Researcher: The target is an NTF2 fold domain-containing protein from an unclassified Colwellia: MKILSIYALFVLLTLSFNASSEEVEIESRSHTTADGVTYVQKLALELTDLEATPKFDPSKEVVPISIKEAINLATTLYTQKIQREEFALGNISLNRFPHYKYRDKWFYQIEVIGNPFKGEPSVLLAVLLNGKVVMSVADGT

The starting nanobody, numbered sequentially along its chain, is: EVQLVESGGGLVQAGESLRLSCAASGSLSNVALIGWYRQPPGKQREGVAAISPFDKAFYAESVKGRFAISKANAKNTVYLQMNSLRPEDTAVYYCKVDLSRGPYWGQGTQVTVSS

A model of the two together, with the target as the first chain:
Amino acid sequence: MKILSIYALFVLLTLSFNASSEEVEIESRSHTTADGVTYVQKLALELTDLEATPKFDPSKEVVPISIKEAINLATTLYTQKIQREEFALGNISLNRFPHYKYRDKWFYQIEVIGNPFKGEPSVLLAVLLNGKVVMSVADGT
Amino acid sequence: EVQLVESGGGLVQAGESLRLSCAASGSLSNVALIGWYRQPPGKQREGVAAISPFDKAFYAESVKGRFAISKANAKNTVYLQMNSLRPEDTAVYYCKVDLSRGPYWGQGTQVTVSS
Repeated sequence: MKILSIYALFVLLTLSFNASSEEVEIESRSHTTADGVTYVQKLALELTDLEATPKFDPSKEVVPISIKEAINLATTLYTQKIQREEFALGNISLNRFPHYKYRDKWFYQIEVIGNPFKGEPSVLLAVLLNGKVVMSVADGT
Repeated sequence: EVQLVESGGGLVQAGESLRLSCAASGSLSNVALIGWYRQPPGKQREGVAAISPFDKAFYAESVKGRFAISKANAKNTVYLQMNSLRPEDTAVYYCKVDLSRGPYWGQGTQVTVSS
């Protein structure tokens, strides 16, 4: 019992690693740099993060995170990652997760627009209703 | 979906002003930035100004304080007011929008600033 041992711990770590690697793509967005190069931002969520997200029914409940709070969480992460404070808000939406097993889970999708003339990226962010924020990553395809 | 038509270019003397217009056909409801780019003679295309849905403007350093971007949502049109023009501002000016399927460019309008 106390030798739930290096092998059992290794198997648990392996299972956790495999479970945490599954992602669902939410959206891709094309952007063009000031010098005409196009890049793609890919927003994807891990299923383990969605499993931790509270269920939400907008017809019966007040959303647990306000739009103002969601914007603040998104722009805070943007500022931390990009290390710039000059940005603009783009489109903001509250979406149901597009996966058949998680149709009762919702998230904010928030676009934050960097200064294209200083090479600062525009990104997509998901704000989950437990307060977790996920930023899009550049995709070279 | 979107076609862009620039207008308002021309020949002016240094220190004068011009106003460019970009009329869009099609939906702009999901556009992140609408902007102006320019290509000076013999040089690469460079950014000039861009505007967000919430009227946040970005400017290239070389035009800051002289150029102003604005939009008229009811007319589906973006403007570039160019004041205190310099010979270095001579270029073909392009309107651009970014959409999920990639960027859309207009055909350009020539601006020539003589000394």

Modeller: Every structure and outcome here is predicted, and none comes from measurement.

Researcher: The first candidate is Ser52Glu in the binder's CDR2, where serine grazes the target's Ala88, Leu89 and Ile113. Is predicted binding increased, decreased or unchanged?

Modeller: Greatly decreased in the prediction, with no reliable docking. A longer, charged side chain probably fits poorly against these nonpolar residues. The starting design remains the parent sequence.

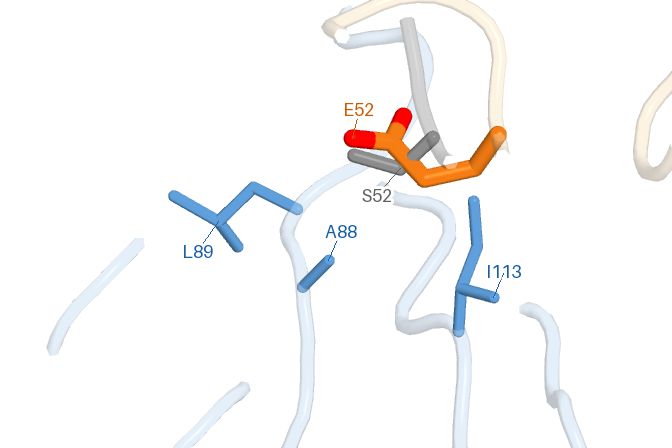
Ser52Glu near target Ala88, Leu89 and Ile113, with the old side chain gray, the new one orange and target residues blue. These views use one predicted model apiece and draw its polar contacts as dashes; the text counts only contacts that most of the models share.

Researcher: CDR2's Phe58 rests against target Glu86 to Ala88 and Gly114 to Phe117. Quick check on Phe58Asn: predicted gain, loss or wash?

Modeller: A large predicted loss, so it is dropped. No convincing complex forms, likely because a small polar amide cannot replace an aromatic ring spanning two stretches of the target.

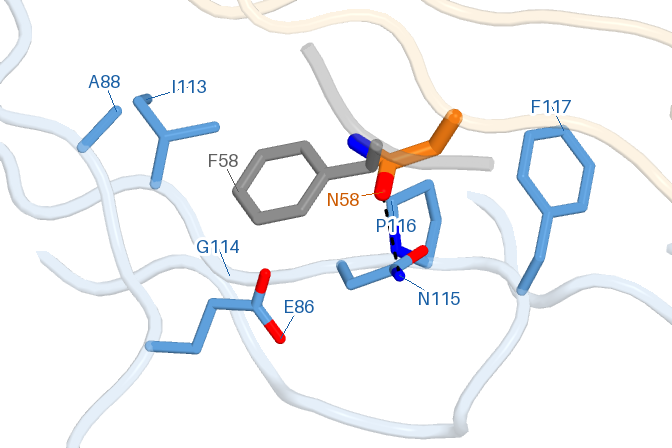
Phe58Asn with target Glu86, Ala88 and Ile113 to Phe117.

Researcher: Next come Phe54Leu in CDR2 and Asp98Trp, Ser100Arg and Pro103Asp in CDR3. Phe54 contacts target Leu89 and Ile92, Asp98 brushes Thr32, Ser100 skims Ser28 to Ser30, and Pro103 leans on Thr32. Is the set modelled as affinity-enhancing, affinity-reducing or affinity-neutral?

Modeller: Affinity-enhancing as modelled, and it becomes the parent sequence. The pose shifts. Trp98 meets target Pro116 and Phe117, while Arg100 forms a salt bridge with Glu27 and lies against the like-charged Arg29. Leu54 keeps Leu89, and Asp103 grazes His31 and Thr32. Covering nonpolar rings with tryptophan plausibly helps, but no single substitution can take the credit.

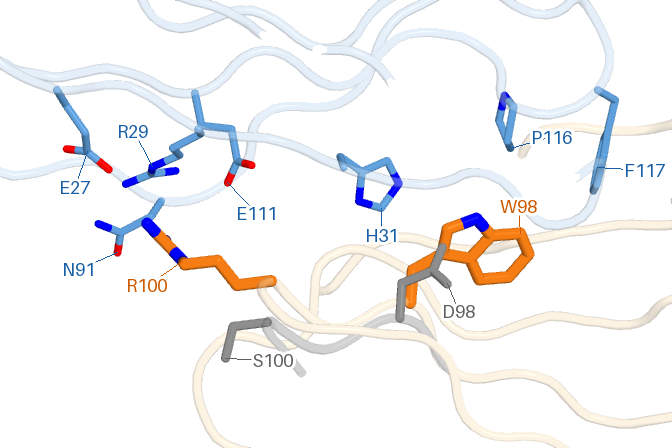
Ser100Arg and Asp98Trp, the old binder laid onto the new pose, with target Glu27, Arg29, His31, Asn91, Glu111, Pro116 and Phe117.

Researcher: Does combining Ser52Thr, Tyr59Ser, Trp98Phe and Leu99Phe strengthen, weaken or preserve computed binding? Trp98 sits on target Pro116 and Phe117, while Ser52, Tyr59 and Leu99 lightly touch Ala88, Phe117 and His31 respectively.

Modeller: Weakens it, by this estimate, so the parent sequence stays. Phe98 keeps target Pro116 but trades Phe117 for Pro121, Phe99 finds no steady partner, and Thr52 and Ser59 make only light contact. Despite new contacts elsewhere, binder Lys56 loses target Phe87, and Phe58 loses Phe87 and Ala88. That loosening of CDR2 may be the cost.

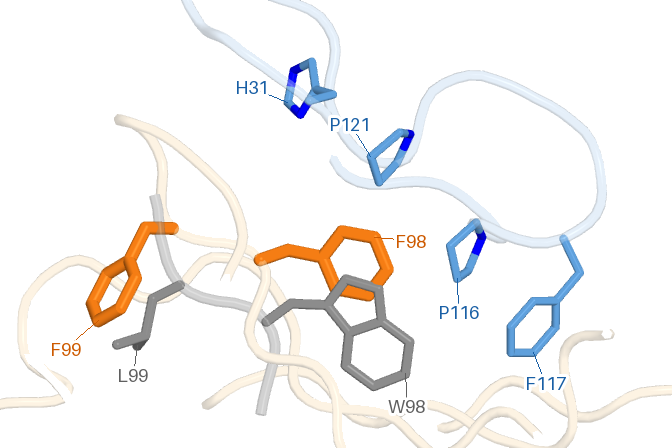
Trp98Phe and Leu99Phe with target His31, Pro116, Phe117 and Pro121.

Researcher: In CDR2, Ala50 lies against target Phe117 and Ala57 just reaches Glu86. Are Ala50Ser and Ala57Leu together likely to hurt the interaction?

Modeller: Yes, they likely hurt it, and neither is kept. Both positions retain their partners, and binder Asp103 even gains a hydrogen bond to target His31, so the contacts don't explain the result. A hydroxyl may suit the Phe117 ring less than a methyl does.

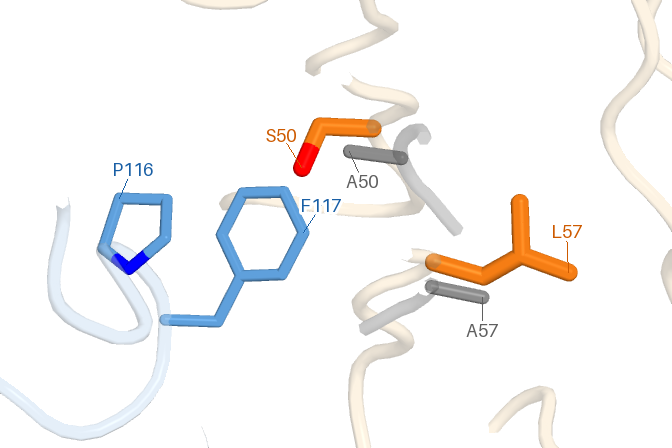
Ala50Ser and Ala57Leu with target Pro116 and Phe117.

Researcher: Sort Leu33Phe, Lys56Arg, Ala57Val and Tyr59Phe, taken together, as a predicted stronger binder, weaker binder or no change. CDR1's Leu33 contacts target Ile113 and Pro116, Lys56 lies along Phe87 and Ala88, and Ala57 and Tyr59 graze Glu86 and Phe117 respectively.

Modeller: A much weaker binder in prediction, and it is discarded. It has no dependable pose. The substitutions look conservative, but those at 33, 56 and 57 add bulk, which may crowd the interface.

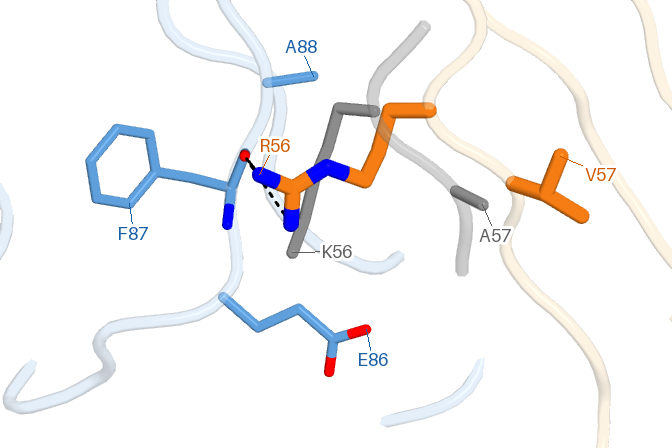
Lys56Arg and Ala57Val with target Glu86, Phe87 and Ala88.

Researcher: How do you classify predicted binding with Lys56Glu, Phe58Asp, Trp98Leu and Asp103Leu? Lys56 contacts target Phe87 and Ala88, Phe58 spans Glu86 to Ala88 and Gly114 to Phe117, Trp98 covers Pro116 and Phe117, and Asp103 brushes His31 and Thr32.

Modeller: Sharply decreased in the prediction, with no credible docking, so none is kept. Two aromatic rings disappear and two negative charges arrive near target Glu86. Either could matter, and the earlier Phe58Asn result suggests that losing Phe58 might suffice.

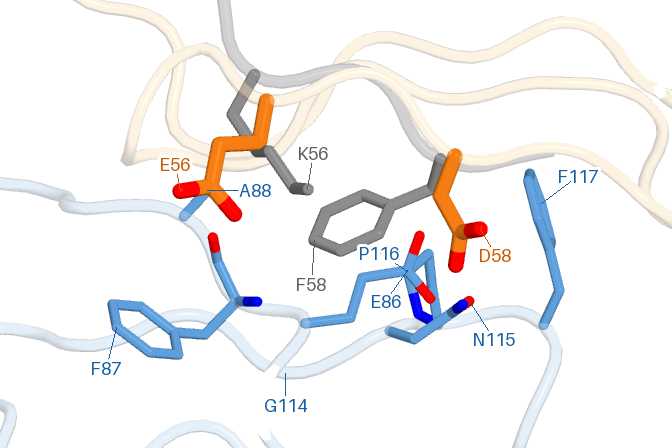
Phe58Asp and Lys56Glu, the variant laid onto the earlier design's pose, with target Glu86 to Ala88 and Gly114 to Phe117.

Researcher: CDR3's Gly102 has no steady contact with the target. Gly102Ser: predicted gain, loss or wash?

Modeller: A predicted gain, giving a new parent sequence. Ser102 makes a backbone hydrogen bond to target His31, as do binder Leu99 and Arg100, while Arg101 pairs backbone to backbone with Thr32. Serine is less flexible than glycine, so it may hold the loop in a shape that matches this target strand.

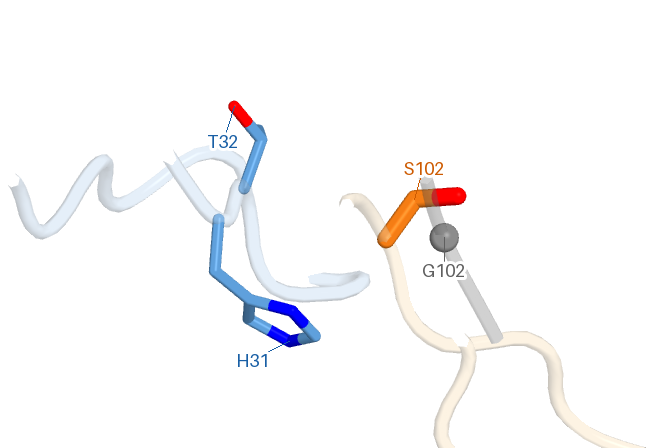
Gly102Ser with target His31 and Thr32.

Researcher: Leu54 contacts target Leu89, and Arg101 has that backbone bond with Thr32. How do you categorise the modelled effect of Leu54Met with Arg101Asp?

Modeller: Affinity-enhancing as modelled, and both enter the parent sequence. Met54 still meets target Leu89 and Asp101 keeps the bond to Thr32, so these contacts offer no clear explanation. Less positive charge near target Arg29 might help, but the two substitutions aren't separated.

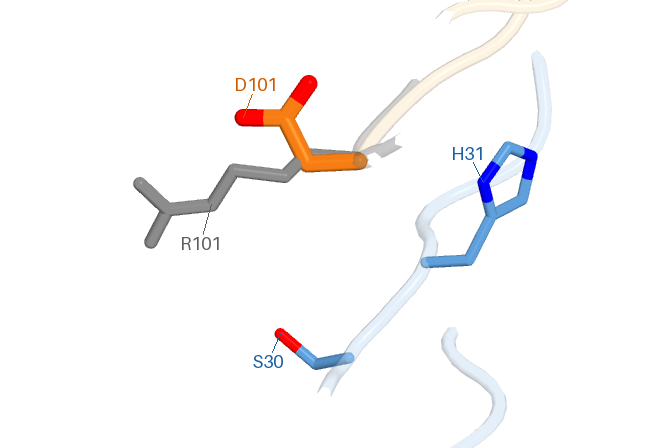
Arg101Asp with target Ser30 and His31.

Researcher: Arg100 lies against target Arg29, close to its like charge, and makes a backbone hydrogen bond to His31. What is your best estimate for Arg100Ser?

Modeller: It roughly preserves binding, by this estimate, and the parent sequence keeps arginine. Ser100 retains the bond to target His31 and leaves Arg29. Lost packing and relieved repulsion may cancel, or the backbone may simply matter more here.

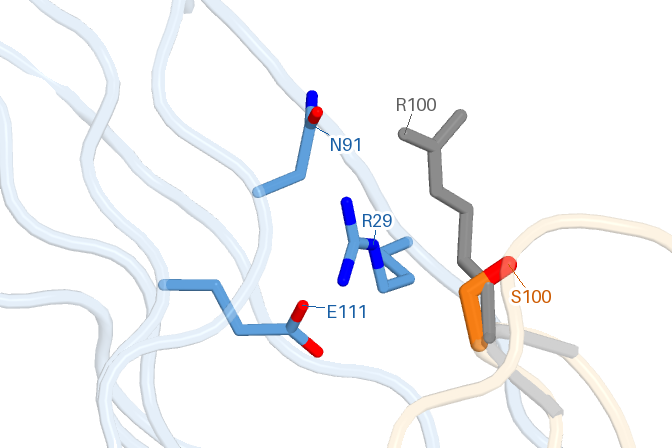
Arg100Ser with target Arg29, Asn91 and Glu111.

Researcher: Is Lys56Val together with Arg100Ser likely to hurt? Lys56 now lies along target Glu86 to Ala88, with a salt bridge to Glu86, and Arg100 contacts Arg29 and His31.

Modeller: Yes, it is predicted to hurt badly, and the pair is rejected. Val56 reaches only target Ala88. Ser100 keeps only faint contacts, and binder residues 99 to 102 lose their backbone bonds to His31 and Thr32. Since Arg100Ser alone is tolerated, suspicion falls on valine, which lacks lysine's reach and charge.

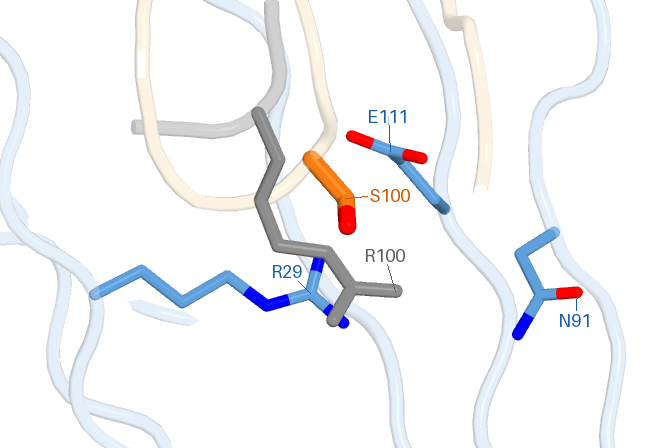
Arg100Ser with target Arg29, Asn91 and Glu111.

Researcher: CDR1's Ala32 sits against target Ile113. Which bin does the prediction give Ala32Asn: stronger, weaker or no change?

Modeller: Essentially no predicted change, so alanine stays. Asn32 keeps target Ile113 and adds a hydrogen bond to Glu111. Binder Asp103 gains contact with target Ala34, but Leu99 loses its bond to His31. These may offset each other, and an exposed hydrogen bond often gains little over bonding to water.

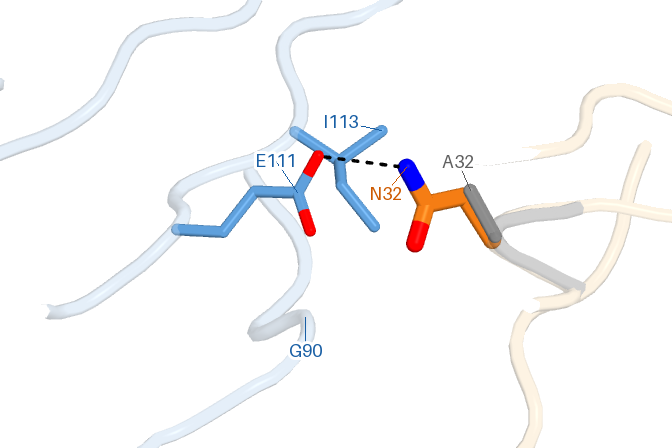
Ala32Asn with target Gly90, Glu111 and Ile113.

Researcher: Classify predicted binding for Met54Leu, Arg100Ser, Asp101Arg and Ser102Gly together. Met54 contacts target Leu89, Arg100 lies against Arg29, and the three CDR3 residues make backbone bonds to His31 or Thr32.

Modeller: Greatly decreased in the prediction, and the parent sequence stands. Leu54 only grazes target Leu89, Ser100 contacts Arg29, Arg101 has no steady partner and Gly102 skims Ser30. The backbone bonds from binder residues 99 to 103 vanish. This candidate undoes both recent improvements, and the loss of strand pairing is a likely cause.

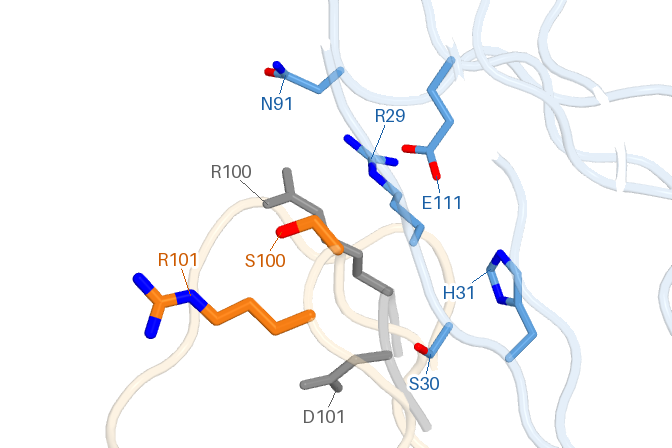
Arg100Ser and Asp101Arg with target Arg29, Ser30, His31, Asn91 and Glu111.

Researcher: Met54 rests on target Leu89. Met54Glu: predicted gain, loss or wash?

Modeller: About a wash in prediction, so methionine stays. Glu54 only brushes target Leu89. Binder Trp98 gains Phe117 and Arg100 gains Glu111, while Ala32 loses Ile113 and Lys56 loses its salt bridge to Glu86. Position 54 seems permissive, and that salt bridge apparently isn't essential by itself.

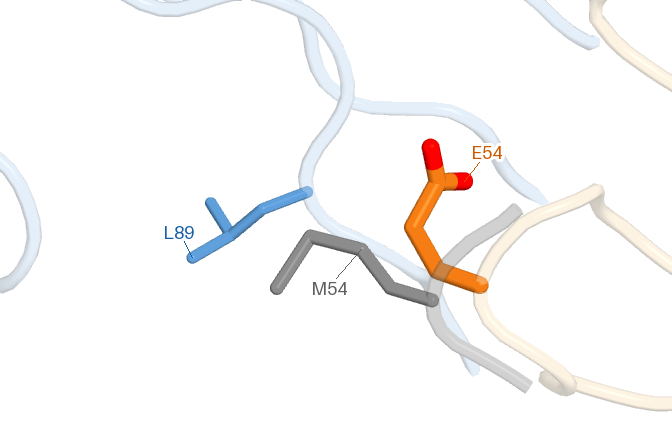
Met54Glu with target Leu89.

Researcher: Categorise the modelled effect of Leu33Pro, Ala57Met, Ser102Gly and Asp103Asn. Leu33 contacts target Ile113 and Pro116, Ala57 grazes Glu86, and Ser102 bonds to His31. Asp103 hydrogen-bonds to His31, touches Thr33 and pairs with the Thr32 backbone.

Modeller: Strongly affinity-reducing as modelled, with no trustworthy pose, so it is set aside. Proline may distort CDR1 and glycine may loosen CDR3, though the blame cannot be divided among the substitutions.

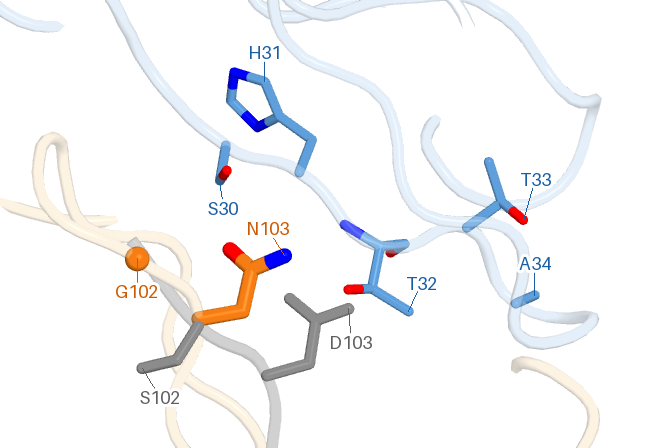
Asp103Asn and Ser102Gly with target Ser30 to Ala34.

Researcher: Does Leu33Tyr alone strengthen, weaken or preserve computed binding? Leu33 nestles against target Ile113 and Pro116.

Modeller: Weakens it greatly, by this estimate, so leucine stays. Tyr33 touches the same target residues, but binder Lys56 loses Glu86 and its salt bridge. Met54Glu loses that bridge at no clear cost, so the contacts don't fully explain this. The site probably needs leucine's size and shape, consistent with the poor predictions for candidates carrying phenylalanine or proline there.

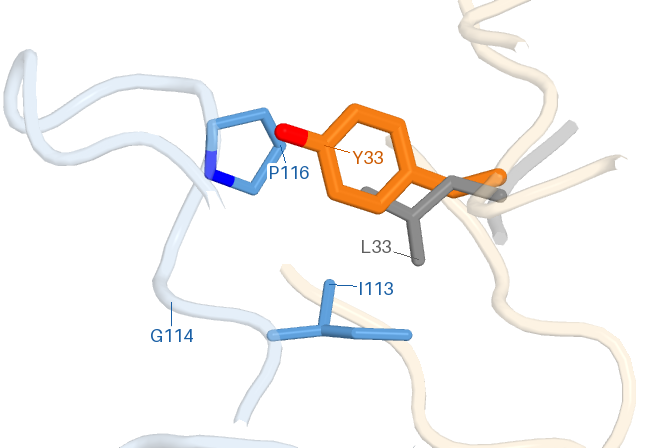
Leu33Tyr with target Ile113, Gly114 and Pro116.

Researcher: Which design comes out best overall?

Modeller: The parent sequence reached with Leu54Met and Arg101Asp, which is predicted to bind far better than the start and has a confidently modelled interface. Its net substitutions are Phe54Met, Asp98Trp, Ser100Arg, Arg101Asp, Gly102Ser and Pro103Asp: EVQLVESGGGLVQAGESLRLSCAASGSLSNVALIGWYRQPPGKQREGVAAISPMDKAFYAESVKGRFAISKANAKNTVYLQMNSLRPEDTAVYYCKVWLRDSDYWGQGTQVTVSS

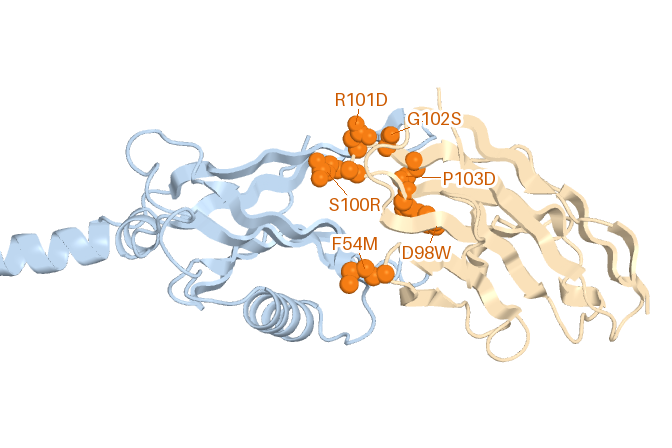
The whole final complex, with the target pale blue, the binder pale orange and side chains that differ from the start as orange spheres.

Researcher: What does this target want from a binder?

Modeller: The predictions favor nonpolar cover for the target's Ile113 to Phe117 stretch. Binder Phe58 supplies an aromatic ring that also reaches target Glu86 to Ala88, and Leu33 supplies an aliphatic fit against Ile113 and Pro116. Binder Trp98, Ala50 and framework Tyr37 complete the cover, though their individual contributions aren't isolated. Lysine's long, positive side chain is favored at binder position 56, alongside target Glu86 to Ala88.

They also favor CDR3 backbone bonding from residues 99 to 103 to target His31 and Thr32. Serine at 102 has direct support, while the aspartates at 101 and 103 arrive with other substitutions. There is latitude at binder positions 32, 54 and 100, where asparagine, glutamate and serine respectively change little.

The predictions argue against glutamate at binder position 52, small polar residues at 58, aromatic rings at 33, glycine at 102 and probably valine at 56. Every candidate that enlarges Ala57 also fares worse, although each carries other substitutions.